User: The target is a DsrE family protein from Acetobacter: MSHPETEKADTNRGLAFFLCDNDFNRLHSAFMLAASALAMNRKVILFATGLGTKTLCREDRFDAAWQAAEAGLTAQGIATMATLREMIVAMHADLLVCETGLRRTGLKAEDMIEGVKIVGIPTFLDLSHDYKVITF

The starting nanobody, numbered sequentially along its chain, is: EVQLVESGGGLVQAGGSLRLSCVASGIILENNAIAWYRQPPGNERDWVATIYNAFLFYADSVKGRFTVSRDNAKNTLYLQMNSLEPEDTATYYCWDFKNRIWGQGTLVTVSS

Predicted starting complex, target first:
């Protein structure tokens, strides 16, 4: 869609994260970038699909490997995934999960953290049309 | 009612230092994401720094010169500005992400 007239200043494009992977290290990097963007007053969409659907699950759905990775981050003085997820929620990121991703992974809406909306890829494309899209 | 009031601005020579305060009322700043922004004369508002919990984020232009801190007992956010340059001249605002509230601003003028 074009910008036919008055716009919010285009000095601060939003970032839309297309999250396809369930790898802890890749997800941690994505959330560091998302939290940093939000802290810099940029709009952020997180759209989790496929195996990435698990990234927006409630914390009690994560396994011992996740817990070990978190402990490692704490020991190094690096923000944990729990902390980054709190920041992203507190700073009002748009949290989206793919309808088909839930079906394919066997996850339900009740498994998602508060504020997550269930949408399809066409809705993601509509919402992110003026965003810079980044895939993880 | 939620309110943010900045203070501590003024005229300072290049190379000098200044500390700004942002006093919050109607909210508790602890564990909130709060930011400093600045608006140079005739320009748009630029992000300066953000604090959330123990995490600090700084714009590249101020890293090493500016430090954000918070006094939870006084519900006050600080911006310590060192090695000031004329391009730091701006009205400085604090911003509360949770309530989406700006303060009124405090003017900093850095003379050469």
């Amino acid at each position: 869609m074009s910008h036919p007239e008055t716009e919010k200043a285009d000095t601060n494009r939003g970032l839309a994260f297309f999250l396809c992977d369930n790898d802890f290290n890749r997800l941690h990097s994505a959330f560091m970038l998302a939290a940093s963007a939000l802290a810099m007053n940029r709009k952020v969409i997180l759209f989790a699909t496929g195996l990435g659907t698990k990234t927006l699950c409630r914390e009690d759905r994560f396994d011992a490997a996740w817990q070990a990775a978190e402990a490692g981050l704490t020991a190094q003085g690096i923000a944990t995934m729990a902390t980054l997820r709190e920041m992203i929620v507190a700073m009002h990121a748009d949290l989206l999960v793919c309808e088909t991703g839930l079906r394919r992974t066997g996850l339900k809406a009740e498994d998602m953290i508060e504020g997550v909306k269930i949408v399809g890829i066409p809705t993601f494309l509509d919402l992110s049309h003026d965003y810079k899209v980044i895939t993880f | 009612e939620v309110q943010l009031v900045e203070s501590g601005g003024g005229l300072v020579q290049a190379g000098g230092s200044l500390r700004l305060s942002c006093v919050a009322s109607g909210i508790i700043l602890e564990n909130n994401a709060i930011a400093w922004y600045r608006q140079p004369p005739g320009n748009e508002r630029d992000w300066v720094a953000t604090i959330y919990n123990a995490f600090l984020f700084y714009a590249d232009s101020v890293k090493g010169r500016f430090t954000v801190s918070r006094d939870n007992a006084k519900n006050t956010l600080y911006l310590q500005m060192n090695s000031l340059e004329p391009e730091d001249t701006a009205t400085y605002y604090c911003w509360d992400f949770k309530n989406r509230i700006w303060g009124q601003g405090t003017l900093v003028t850095v003379s050469s």

Expert: All structures and binding outcomes here are computed predictions, and none is measured in an assay.

User: In the first round, in which direction does the nanobody swap Y52→Q push binding?

Expert: Downward, by prediction. Y52, in CDR2, rests against the target's helical M87. With glutamine, the nanobody has no reliable placement, which suggests that a flexible amide is a poor substitute for a ring beside methionine. The starting sequence remains the working design.

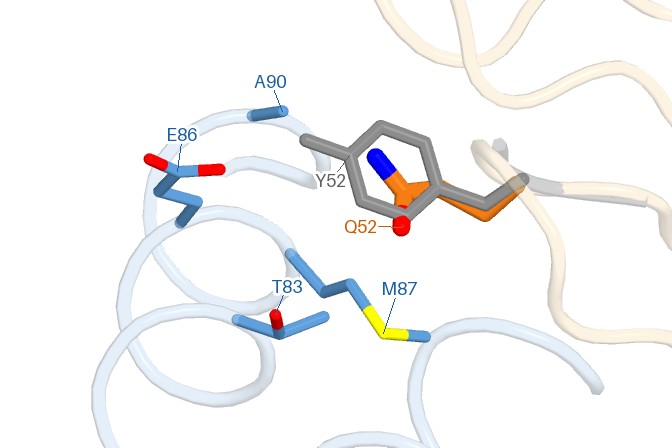
Y52→Q overlaid on the earlier pose, with the old side chain gray, the new one orange, and target T83, E86, M87 and A90 blue. Throughout, dashed lines are the polar contacts of just the one model drawn; only those that persist from model to model count as bonds in the text.

User: Give a verdict on F97→E: tighter, looser, or the same?

Expert: Looser, as modelled. F97, in CDR3, lies against target L38, A39 and M91, and its backbone hydrogen-bonds to target H92. The glutamate variant cannot be placed with confidence, plausibly because burying a charge on this nonpolar patch is costly. F97 stays.

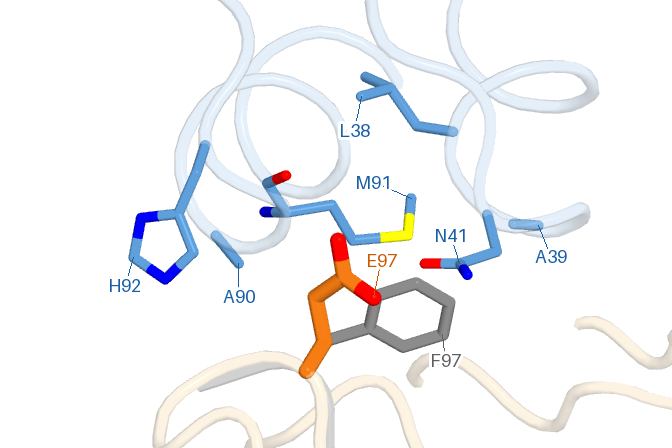
F97→E overlaid on the earlier pose, with target L38, A39, M91 and H92.

User: Does the L56→A variant still hold onto the target as well as before?

Expert: Yes, and it is predicted to hold even better. Neither side chain at this CDR2 position makes a lasting target contact, but nearby residues gain some: Y52 with target A90, F55 with target M87, and F57 with target A35. The smaller residue may let the loop settle closer. L56→A enters the working design.

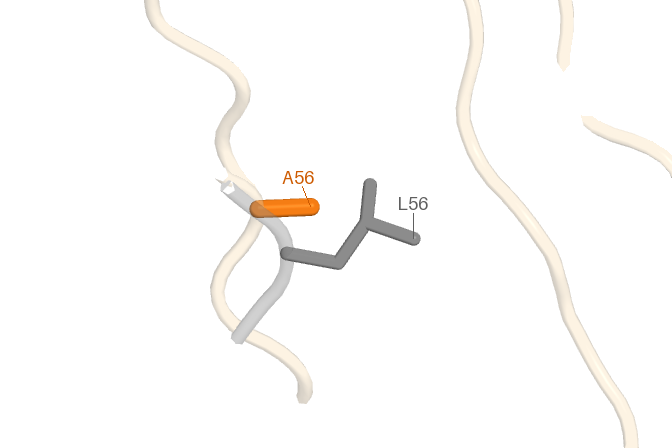
L56→A, with no target residue near enough to draw.

User: How should F57→Y rank against the working design?

Expert: Far below it in predicted binding. F57, in CDR2, nestles among target A35, S36, A39 and M87, and adding a hydroxyl leaves no dependable pose. That spot probably lacks either room or a hydrogen-bond partner for it. The swap is dropped.

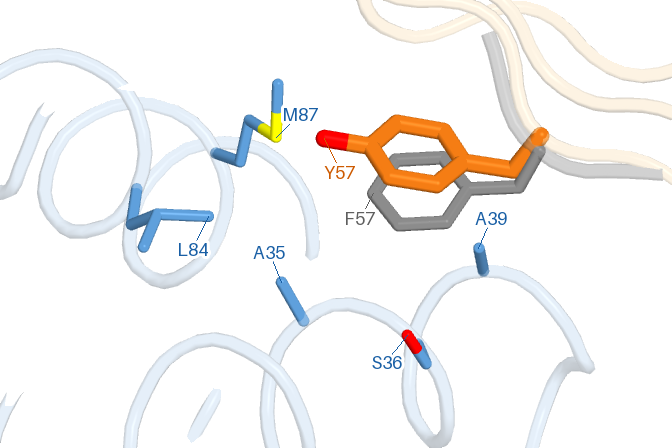
F57→Y overlaid on the earlier pose, with target A35, S36, A39 and M87.

User: Is F55→M/F57→L/F97→L worth synthesizing if my goal is tighter binding?

Expert: No, it is expected to bind worse. Three rings become aliphatic chains, each reaching less of the target. M55 keeps target T83 and M87 but loses A79. L57 keeps target A39 and M87 but loses A35 and S36. L97 keeps target M91 but loses A39 and the backbone bond to H92. The binder's R100 also leaves target H92. Thinner packing may explain the decline, though no single swap can be blamed. The set is discarded.

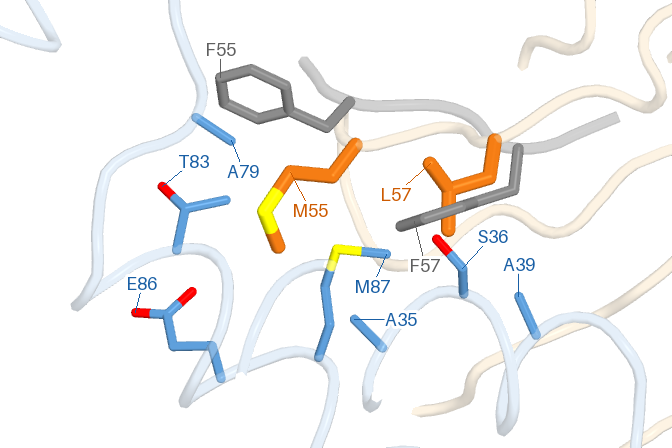
F57→L and F55→M, with target A35, S36, A39, A79, T83 and M87.

User: For K98→Q, indicate the direction of any change in binding.

Expert: Downward: predicted binding deteriorates sharply. In the working design, K98 of CDR3 only grazes target H92, yet replacing it with neutral glutamine leaves the complex uncertain. So light a contact does not explain so large a loss. K98 stays.

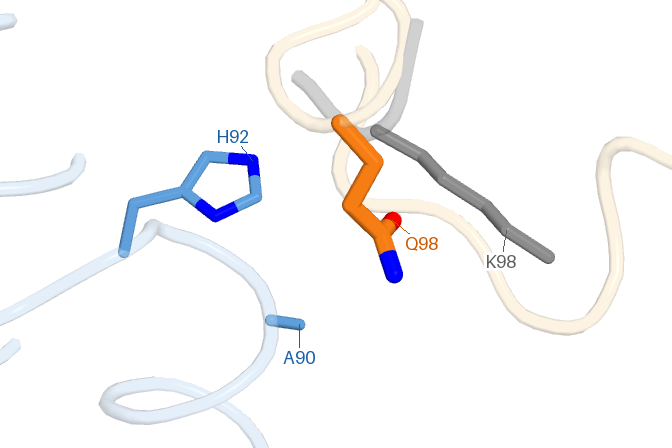
K98→Q overlaid on the earlier pose, with target A90 and H92.

User: Which way does Y52→G/F55→S/F57→W push binding?

Expert: Steeply downward in the prediction. In the working design, Y52 hydrogen-bonds to target E86 and lies against E86, M87 and A90. F55 covers target A79, T83 and M87, while F57 meets target A35, S36, A39 and M87. The variant finds no convincing fit. Removing two rings while enlarging a third could leave both gaps and crowding, but these effects cannot be separated. None of the swaps is kept.

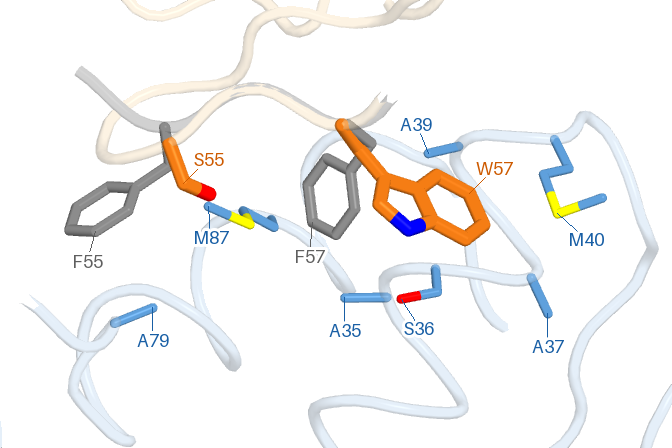
F57→W and F55→S overlaid on the earlier pose, with target A35, S36, A39, A79 and M87.

User: What is the verdict on T50→M/F97→K/R100→I: tighter, looser, or the same?

Expert: Much looser, as computed. T50, in CDR2, touches target A39 and hydrogen-bonds to its backbone. In CDR3, F97 covers target A39 and M91, and R100 leans on target H92. The variant has no trustworthy pose. Methionine lacks threonine's hydroxyl, lysine brings charge to a nonpolar patch, and isoleucine is shorter than arginine, so any of them might contribute. The working design is unchanged.

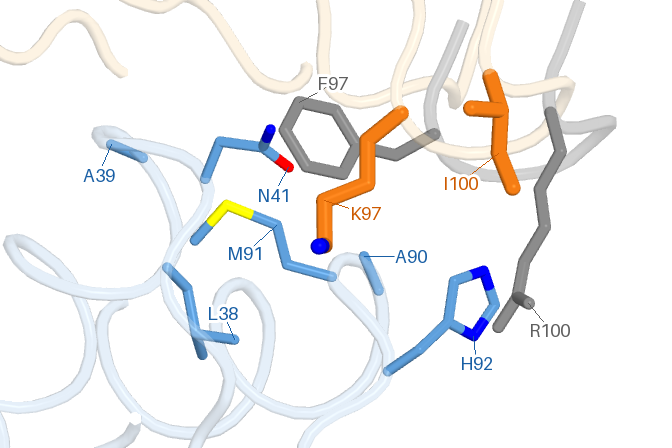
F97→K and R100→I, with target L38, A39, M91 and H92.

User: Does Y52→D hold onto the target as well as the working design does?

Expert: No, it is predicted to hold on far less well. Tyrosine offers a hydrogen bond to target E86 and a broad face to M87 and A90, whereas aspartate yields no clear binding arrangement. It probably covers too little surface, and its negative charge may repel target E86. Y52 stays.

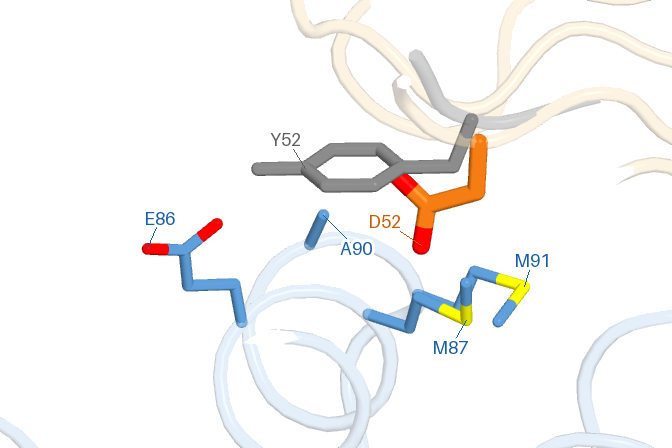
Y52→D overlaid on the earlier pose, with target E86, M87, A90 and M91.

User: Where does Y52→H/A54→D/F97→Y rank against the working design?

Expert: Far above it in modelled binding. H52 keeps a ring against target E86, M87 and A90, though without tyrosine's hydrogen bond. D54, in CDR2, makes no stable contact, like the alanine before it. Y97 still covers target A39 and M91, and hydrogen-bonds to the A39 backbone while the bond to target H92 disappears.

Other contacts rearrange. The binder's framework Y37 gains hydrogen bonds to the backbones of target A39 and N41, its W47 and T50 lose theirs to target A39, and its A33 moves from target M91 to A90. This round alone cannot assign the credit, and all three swaps join the working design.

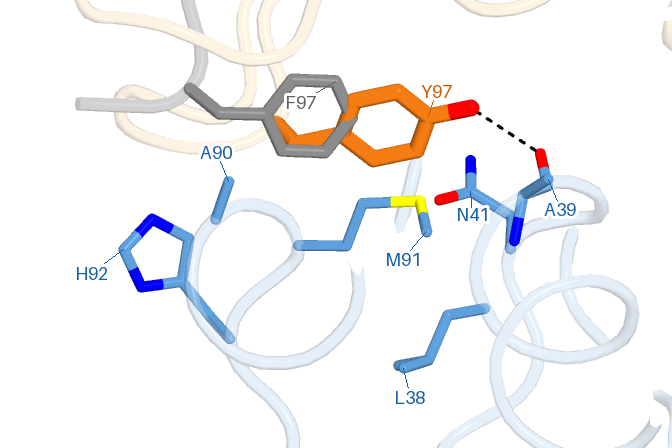
F97→Y, with target L38, A39, N41, A90, M91 and H92.

User: Is F57→L alone now worth synthesizing for tighter binding?

Expert: Yes, likely worth it, since predicted binding improves. Leucine keeps phenylalanine's contacts with target A35 and M87 and gives up A39. The contacts do not explain the gain, though a smaller hydrophobic side chain may fit more comfortably. This swap was part of a losing trio in an earlier background, so a combined result need not apply to each member. L57 is carried forward.

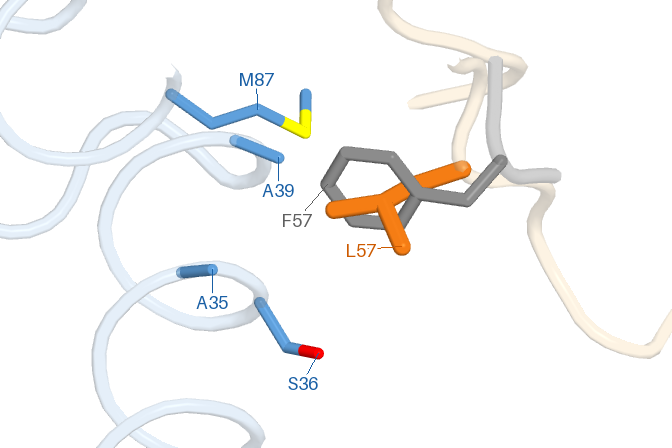
F57→L, with target A35, S36, A39 and M87.

User: For Y97→F, what is the direction of any change?

Expert: Downward: computed binding deteriorates greatly. Phenylalanine keeps target M91 and picks up L38, but loses both the packing and the backbone hydrogen bond at A39. The binder's W47 regains its bond to target A39, while W95 loses target N41 and K98 loses target H92. Only a hydroxyl is removed, so this round isolates its value in the working design, probably as an anchor for CDR3. Y97 stays.

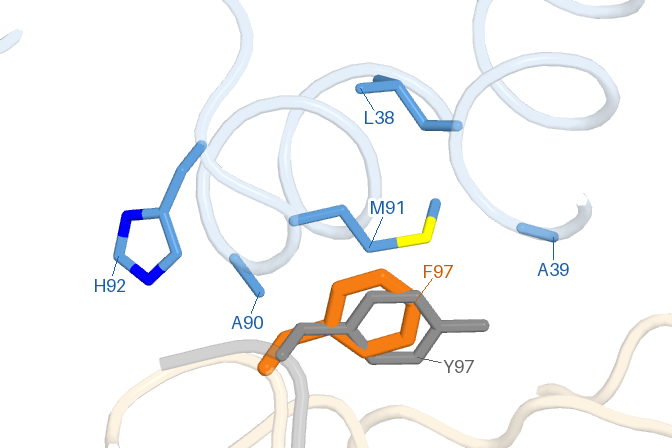
Y97→F, with target L38, A39, A90, M91 and H92.

User: In which direction does F55→A push binding?

Expert: Nowhere much; predicted binding stays about level. F55 covers target A79, T83 and M87, whereas alanine only brushes the latter two. The binder's W95 gains a hydrogen bond to target N41, and its N53 loses one to target E86. The ring seems to contribute less than its contacts suggest. With no gain, the working design keeps F55.

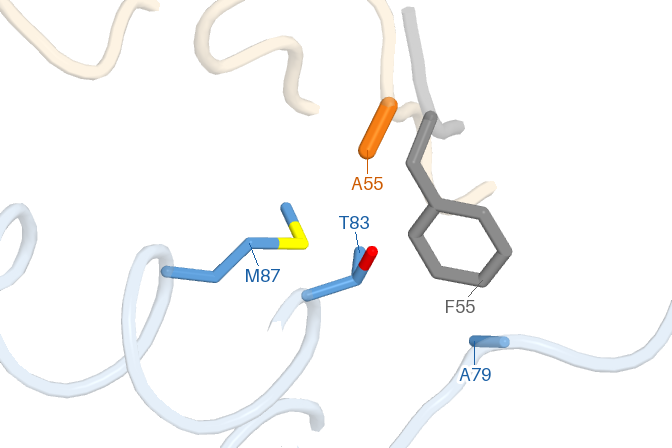
F55→A, with target A79, T83 and M87.

User: Give a verdict on L57→V: tighter, looser, or the same?

Expert: Much looser, by prediction. Leucine spans target A35 and M87, but valine reaches only M87, and the nanobody shifts on the target. Valine branches nearer the backbone and is probably too short to bridge the two. L57 stays.

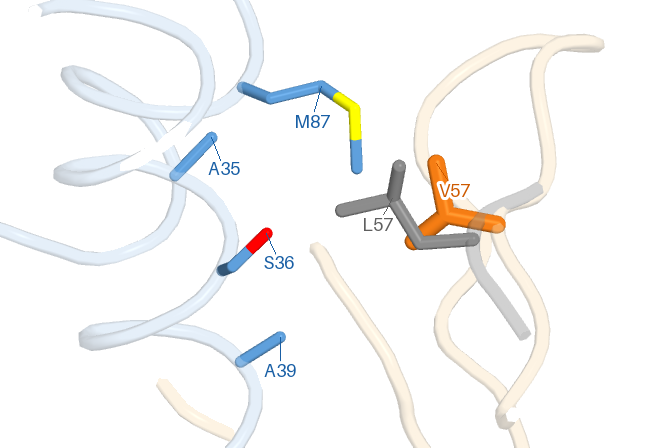
L57→V, with target A35, S36, A39 and M87.

User: Does A33→L/H52→S/Y97→R still hold on as well as before?

Expert: No, it is expected to hold on far less well. A33, in CDR1, touches target A90, H52 lies over target E86, M87 and A90, and Y97 engages target A39 and M91. No credible pose emerges for the variant. Leucine may crowd its site, serine removes a ring, and arginine puts charge on nonpolar surface, but their shares of the loss are unknown. All three are dropped.

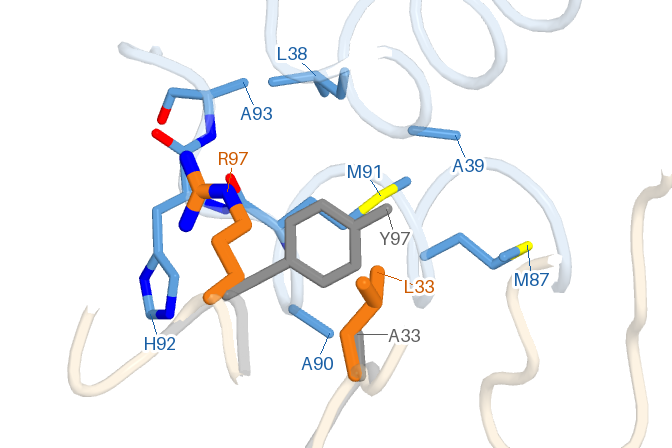
Y97→R and A33→L overlaid on the earlier pose, with target A39, M87, A90 and M91.

User: Which design is best overall?

Expert: The one carrying Y52→H/A54→D/L56→A/F57→L/F97→Y. Its interface is confidently modelled, and it is predicted to bind far better than the start.

Its sequence is: EVQLVESGGGLVQAGGSLRLSCVASGIILENNAIAWYRQPPGNERDWVATIHNDFALYADSVKGRFTVSRDNAKNTLYLQMNSLEPEDTATYYCWDYKNRIWGQGTLVTVSS

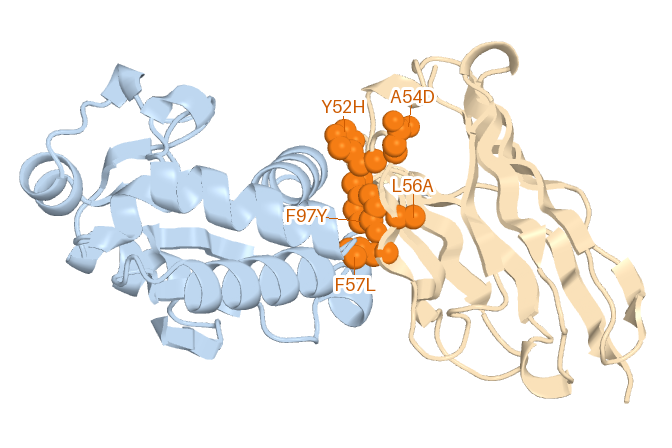
The whole final complex, with the target pale blue, the binder pale orange, and side chains that differ from the start as orange spheres.

User: What does this target want from a binder?

Expert: The predictions favor close packing over the target's helical A35, A39, M87, A90 and M91, together with hydrogen bonds to its backbone at A39 and N41. On the binder, they favor tyrosine at 97 for both packing and hydrogen bonding, alongside framework Y37 and W47, whose importance is untested. Position 52 suits a ring, histidine or tyrosine. Position 57 suits a hydrophobic side chain with enough reach, leucine ahead of phenylalanine. Alanine at 56 and lysine at 98 are favored despite little direct contact, while the ring at 55 appears dispensable.

The predictions argue against glutamine or aspartate at 52, tyrosine or valine at 57, glutamine at 98, and either adding charge or removing the hydroxyl at 97.